# Side-chain swaps in a minibinder against a DUF2284 protein

The target is a DUF2284 domain-containing protein from Desulfarculus sp., possibly a single domain of it: MAKICWSAEGADMASVIQRALGMHQKYGPGLSRDPRVRSLLDDYGQAIAQTGQLTQDLGIPAFCMACATRDGVCCFAGVERRYDEYLLLINLLLGAPAAWEKSAGPTCYFCGPQGCTLLAKHSFCHNFFCAEIKQALGGAGMAAINRQVGLELSCQWELERVLLPWLWAREKQDL

The starting design is an 81-residue minibinder: RRRRRERIRKLIEELIDILKRLVEEDDEDAPGQAFAIARELYRDVPDLDELADILDRVIKYFRGDVDPEEIIDELQEILDE

Co-folded model of the target and the binder:
């Protein structure tokens, strides 16, 4: 696997967050008025909600809460380095809280007291099912959640393909 | 240019390896890893039409629409150029 991209050399997260906040302040109104961006944000938000409902129906949060109480939270420090300013900007556009503060202890920057504070998640964060969850869900349960995760990530990709060129064109003009 | 091209080449090689593990071993982690590499490649080569089409198909694989062997073959052709 790409060792450097995944684990070693994340940007300083405070700087990445500040760039995302700056882009949101500067471009947020324009992005919210763009009909293509608006429609893609709505589709993505709906997919995120559907994934959340499915995980709830499958009992995943209750299972993870019991495990976290016993063994500690699985979202370890360093996971946050997979997030760039564009994915954080998408979180802001979806309405995620902007007050991201590092949690105490050896956990991910975005892991808050009530769990992950992000709505738009990196694909790594979707693949993080422990063996106990996989066993509890069985083949049919895992297939259902993987299909829904695929739909969610497709929405994320379609949004990025519009959002990133939109931003890049405007950043070039601001030189 | 040489450094950018070598980075792109390394990422394509890594993507091929991931897709081969999916095909040969049914590696359950491979789809998410492939998605992550495809996203990184897109940031490096957003204007290369041939590669953008391949990356779009990697992502559509999660929807069951594309044979990963075809993606591997096309990526190998790009490397051979």
């Amino acid at each position: 696997m790409a060792k450097i991209c995944w684990s070693a050399e994340g940007a300083d997260m405070a700087s990445v967050i500040q760039r995302a906040l700056g882009m949101h302040q500067k471009y947020g109104p324009g992005l919210s008025r763009d009909p293509r961006v608006r429609s893609l944000l709505d589709d993505y938000g709906q997919a995120i909600a559907q994934t959340g409902q499915l995980t709830q129906d499958l009992g995943i949060p209750a299972f993870c809460m019991a495990c976290a109480t016993r063994d500690g939270v699985c979202c370890f420090a360093g996971v946050e380095r997979r997030y760039d300013e564009y994915l954080l900007l998408i979180n802001l556009l979806l309405g995620a809280p902007a007050a991201w503060e590092k949690s105490a202890g050896p956990t991910c920057y975005f892991c808050g007291p009530q769990g992950c504070t992000l709505l738009a998640k990196h694909s790594f964060c979707h693949n993080f099912f422990c063996a106990e969850i996989k066993q509890a869900l069985g083949g049919a349960g895992m297939a259902a959640i993987n299909r829904q995760v695929g739909l969610e990530l497709s929405c994320q990709w379609e949004l990025e393909r519009v959002l990133l060129p939109w931003l890049w064109a405007r950043e070039k003009q601001d030189l | 240019r040489r450094r950018r091209r070598e980075r792109i080449r390394k990422l394509i090689e890594e993507l091929i390896d991931i897709l081969k593990r999916l095909v040969e071993e049914d590696d359950e982690d491979a789809p998410g890893q492939a998605f992550a590499i495809a996203r990184e490649l897109y940031r490096d080569v957003p204007d290369l039409d041939e590669l953008a089409d391949i990356l779009d198909r990697v992502i559509k694989y999660f929807r069951g629409d594309v044979d990963p062997e075809e993606i591997i073959d096309e990526l190998q052709e790009i490397l051979d150029e």

The site is mostly helical. Target residues L153, W157, L164 and W168 form a hydrophobic strip, with charged E160, R161 and D84 nearby, and S123 and K134 extend the surface. The binder meets it mainly through helices 2 and 3.

All structures and outcomes here are computed predictions, plausible but untested by measurement. Each trial starts from the best design so far, called the parent.

## Trial 1: E28->D

Binder E28 sits in a loop and forms a salt bridge with target K134. What E28->D produces is essentially unaltered predicted binding, so the parent stays. D28 keeps the bridge and rests against K134, suggesting that either acid can reach the lysine.

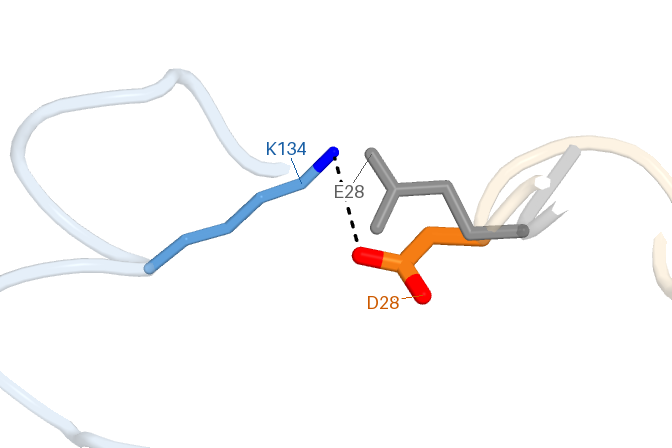
E28->D beside target K134, with the old side chain gray, the new one orange and target residues blue. Here and below, any dashes link polar atoms that lie close in one sampled model; the description keeps to bonds found in a majority of the models.

## Trial 2: I37->V and Y42->R

On binder helix 2, I37 grazes target W6, while Y42 lies against target W157, R161 and L164. With both swaps, the binder is predicted to bind far less tightly, and the pair is dropped. The variant has no reliable placement on the target, so contacts cannot explain the loss or assign it to either swap.

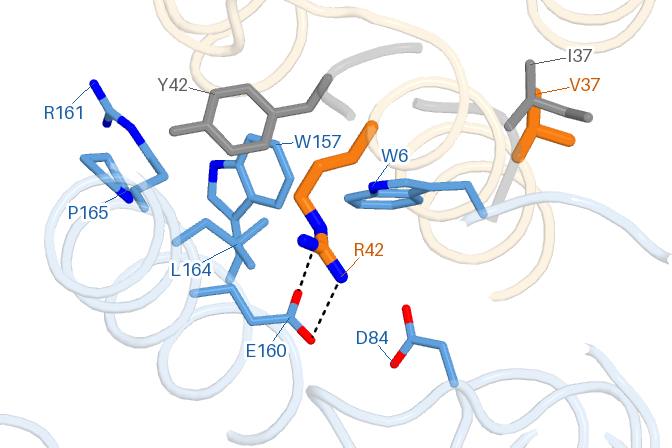
I37->V and Y42->R, with target residues including W6, W157, R161 and L164.

## Trial 3: I59->L

Binder I59, on helix 3, rests on target W157. Predicted affinity with I59->L declines from the parent, which keeps isoleucine. L59 still touches W157, so the contacts leave the loss unexplained. A side chain branched next to the backbone may simply fit better here.

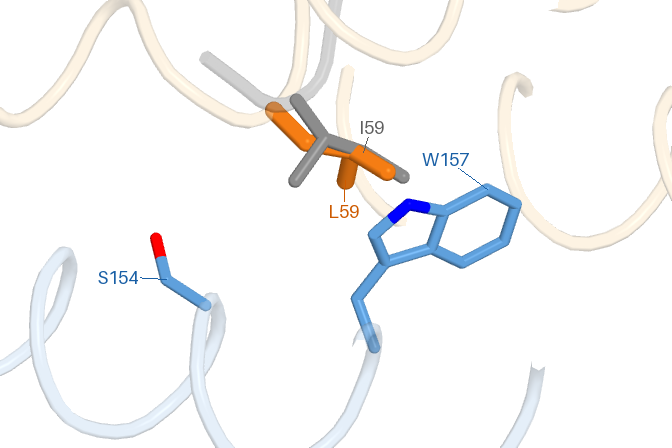
I59->L with target S154 and W157.

## Trial 4: G32->T

Binder G32, on helix 2, makes a backbone hydrogen bond to target S123. As long as G32->T is included, the binder is expected to outbind the parent, and the swap is carried forward. T32 keeps that bond, packs against target S123 and N127, and hydrogen-bonds to N127. It probably helps by filling space that glycine leaves empty.

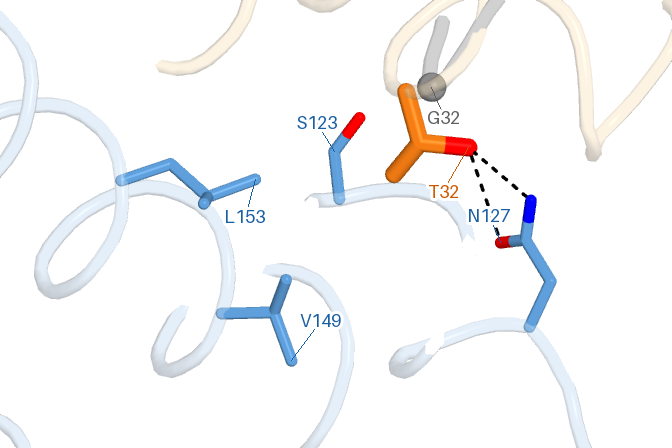
G32->T with target S123, N127, V149 and L153.

## Trial 5: F35->Y and Y42->Q

On binder helix 2, F35 nestles among target S123, L153, Q156 and W157, and Y42 touches W157 and R161. If we introduce F35->Y and Y42->Q, predicted binding holds about steady, and neither is kept.

Y35 retains the ring's packing and adds hydrogen bonds to target Q156 and the backbone of L153 and W157. Q42 touches target W157 and E160. The swaps may each be neutral, or they may cancel.

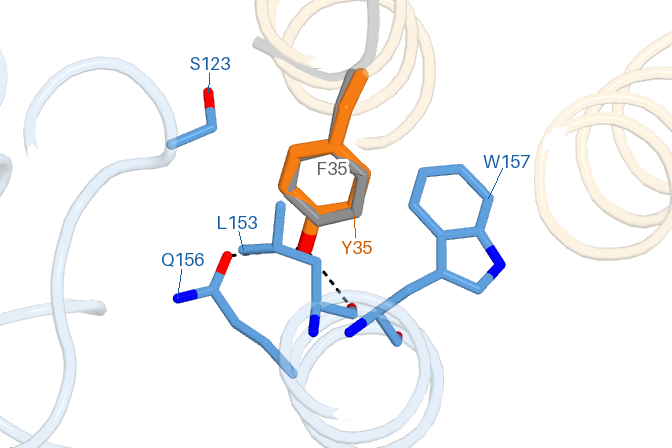
F35->Y with target S123, L153, Q156 and W157.

## Trial 6: I59->V

In this parent, binder I59 contacts target S154 and W157. What I59->V produces is tighter predicted binding, making this the new parent. V59 touches the same residues, so no new partner explains the gain. Valine keeps the early branch that leucine lacks while being smaller than isoleucine, which may let helix 3 settle more comfortably.

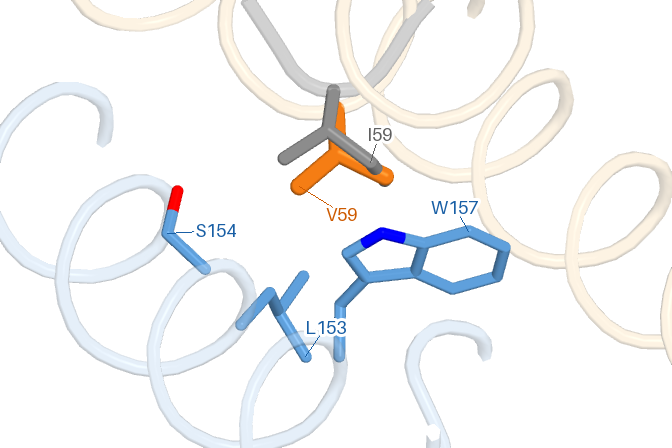
I59->V with target L153, S154 and W157.

## Trial 7: A52->M

Binder A52, on helix 3, only brushes target R161. With A52->M, the modelled binder appears to bind more tightly and becomes the parent. M52 also makes little contact with R161, but binder A38 now packs against target W157. The benefit may be indirect, through a small shift in how the helices sit.

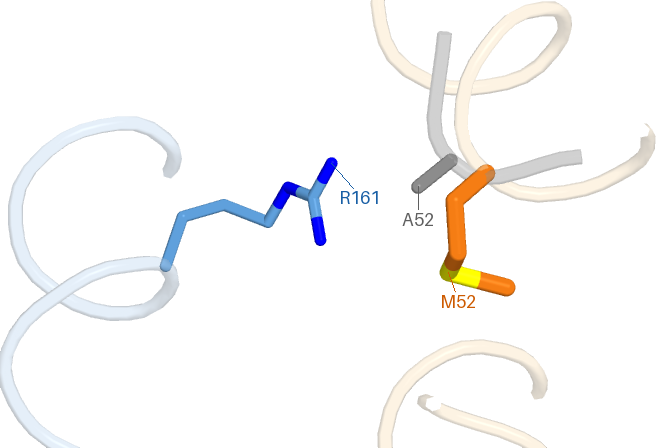
A52->M with target R161.

## Trial 8: E40->G

Binder E40, on helix 2, has only marginal contact with target I4. Computed affinity with E40->G falls below the parent's, so glutamate stays. G40 skims target I4 and W6, a change that explains little. Glycine's flexibility may destabilize the helix that carries much of the interface.

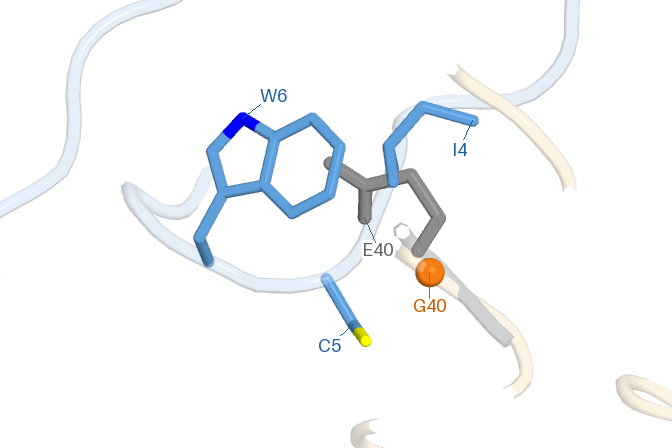
E40->G with target I4, C5 and W6.

## Trial 9: Y42->L

Binder Y42 now spans target W157, R161, L164 and W168. As long as Y42->L is included, the binder is predicted to track the parent closely, and the swap is not adopted. L42 trades target W168 for E160, while binder R39 loses its packing on W157. Leucine seems to cover enough of the strip to stand in for the ring.

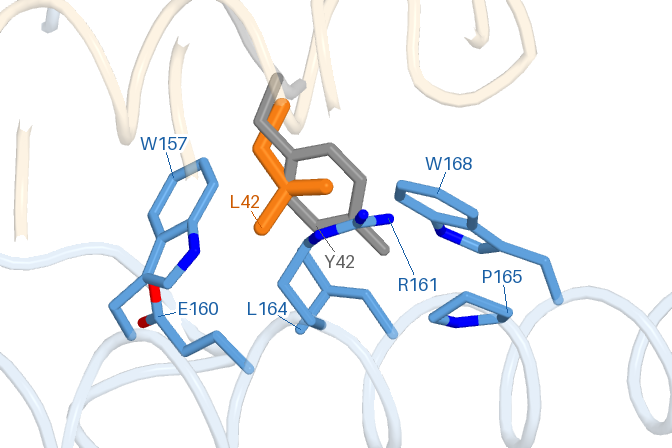
Y42->L with target residues including W157, E160, R161, L164 and W168.

## Trial 10: T32->L

Binder T32 packs against and hydrogen-bonds to target S123 and N127. If we introduce T32->L, we see roughly steady predicted binding, and threonine stays. L32 keeps the backbone bond and packing, loses the hydrogen bond to N127, and reaches target H126. Occupying this space therefore seems to matter more than having a hydroxyl.

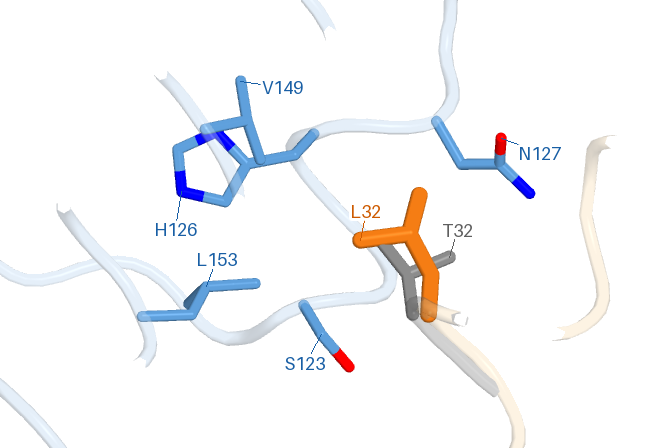
T32->L with target residues including S123, H126 and N127.

## Trial 11: Y42->R

This time Y42->R comes alone, replacing the binder ring that lies across target W157, R161, L164 and W168. What it produces is about the same predicted binding, and the parent is unchanged.

R42 packs against target W157 and E160, hydrogen-bonds to the W157 backbone and forms a salt bridge with E160, but sits near the positive R161. Binder R39 shifts from target Q156 and W157 toward D84, L87 and E160, and binder R43 loses its E160 bridge. Gains and losses plausibly balance. This points to I37->V, or the combination, as the problem in trial 2, although the parent differs.

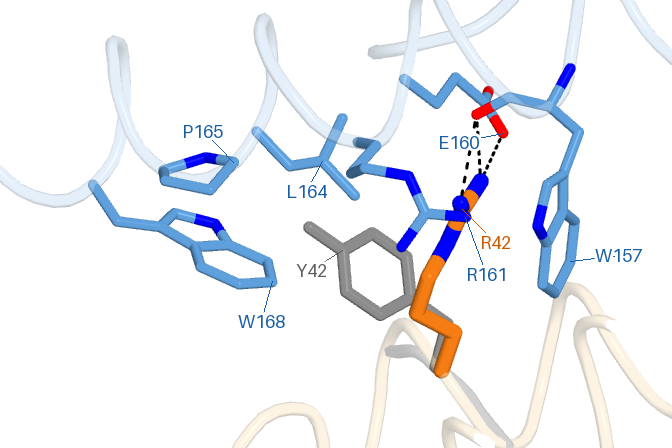
Y42->R with target residues including W157, E160 and R161.

## Trial 12: I37->F and D56->E

Binder I37 has no consistent target contact here, while D56, on helix 3, hydrogen-bonds to target W157 and forms a salt bridge with R161. With I37->F and D56->E, predicted binding is far weaker, and both are discarded.

No dependable bound arrangement emerges. The larger ring might disturb the binder's own packing, or the longer acid might misalign the polar contacts, but this trial cannot separate the two.

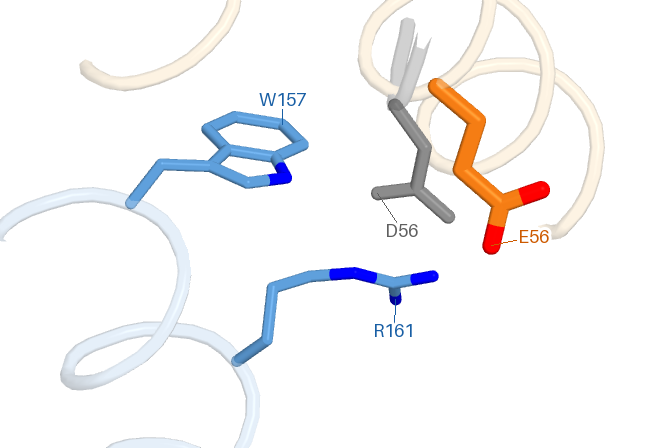
D56->E laid onto the earlier design's pose, with target W157 and R161.

## Trial 13: F62->Y and D65->E

Binder F62, on helix 3, lies over target G150, and binder loop residue D65 has no stable target partner. Predicted affinity with F62->Y and D65->E improves over the parent, and both are carried forward.

Y62 covers target N146 as well as G150, E65 still lacks a partner, and binder V59 loses its packing on target S154. Tyrosine's extra reach is a plausible explanation, but neither swap is tested alone.

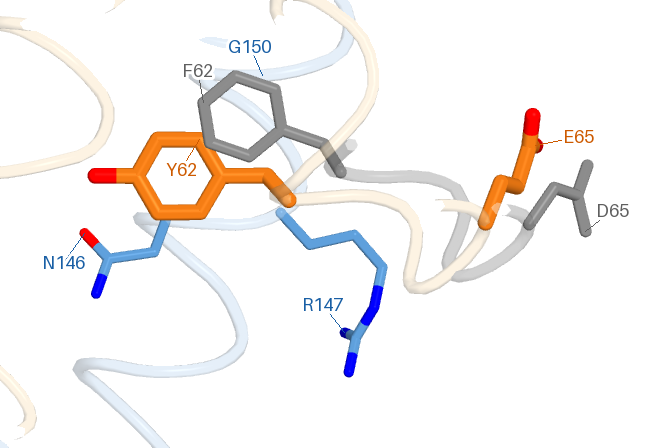
F62->Y and D65->E with target N146, R147 and G150.

## Trial 14: Y62->L

Binder Y62 rests on target N146 and G150. As long as Y62->L is included, the binder is expected to underperform the parent, so tyrosine stays. L62 only grazes target G150 and L153, although binder V59 regains its packing on S154. Because G150 has no side chain, it probably leaves a flat patch that a ring covers better than leucine does.

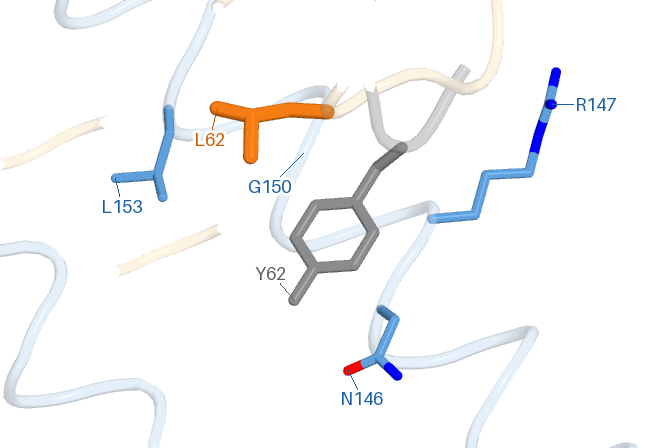
Y62->L with target N146, R147, G150 and L153.

## Trial 15: R39->V

Binder R39, on helix 2, hydrogen-bonds to target Q156, lies against W157 and forms a salt bridge with E160. If we introduce R39->V, we see looser predicted binding, and arginine is retained. V39 keeps only the W157 contact, and binder T32 loses its packing on target N127. The likely cause is that short, uncharged valine cannot replace arginine's polar interactions.

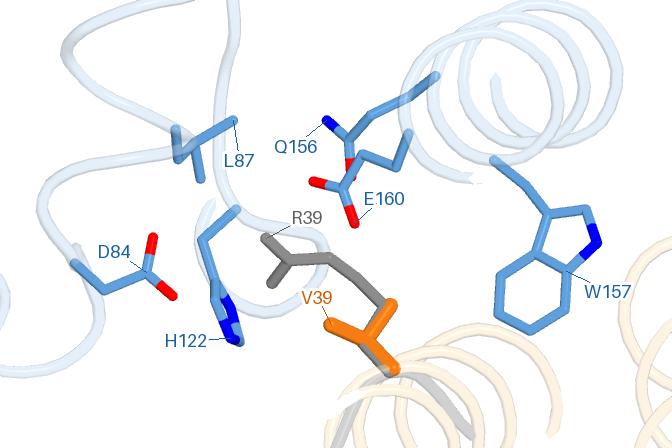
R39->V with target residues including Q156, W157 and E160.

## The final design

The best design comes from trial 13 and carries G32->T, A52->M, I59->V, F62->Y and D65->E. It is predicted to bind far better than the start, with a confidently modelled interface.

Final sequence: RRRRRERIRKLIEELIDILKRLVEEDDEDAPTQAFAIARELYRDVPDLDELMDILDRVVKYYRGEVDPEEIIDELQEILDE

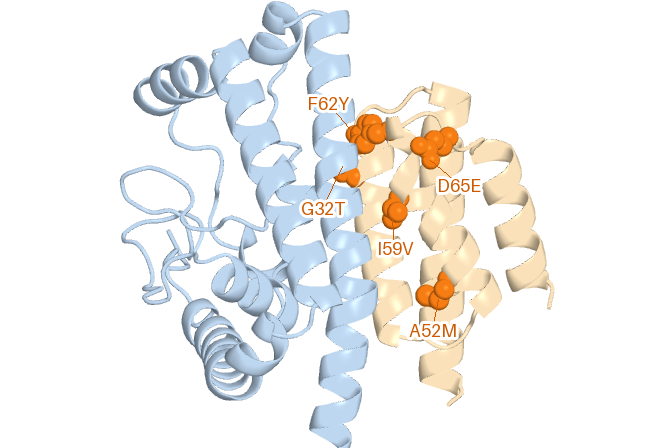
The final complex, with the target pale blue, the binder pale orange and side chains that differ from the start as orange spheres.

## What this target wants

The predictions favor a binder that surrounds target W157, here with F35, A38, R39, Y42, L55 and V59, plus a hydrogen bond from D56. Salt bridges support this core: binder R39 and R43 pair with target E160, R43 with D84, D56 with R161, and, farther out, E28 with K134.

On the binder, they favor threonine or leucine over glycine at 32, arginine over valine at 39, methionine over alanine at 52, small branched valine at 59, and an aromatic ring at 62. Position 28 accepts either acid, and 42 tolerates leucine or arginine in place of tyrosine.

They disfavor glycine at 40 within helix 2, and leucine at 59 or 62. Both double swaps involving I37 bring large predicted losses, so keeping I37 and D56 is prudent, although neither is tested alone.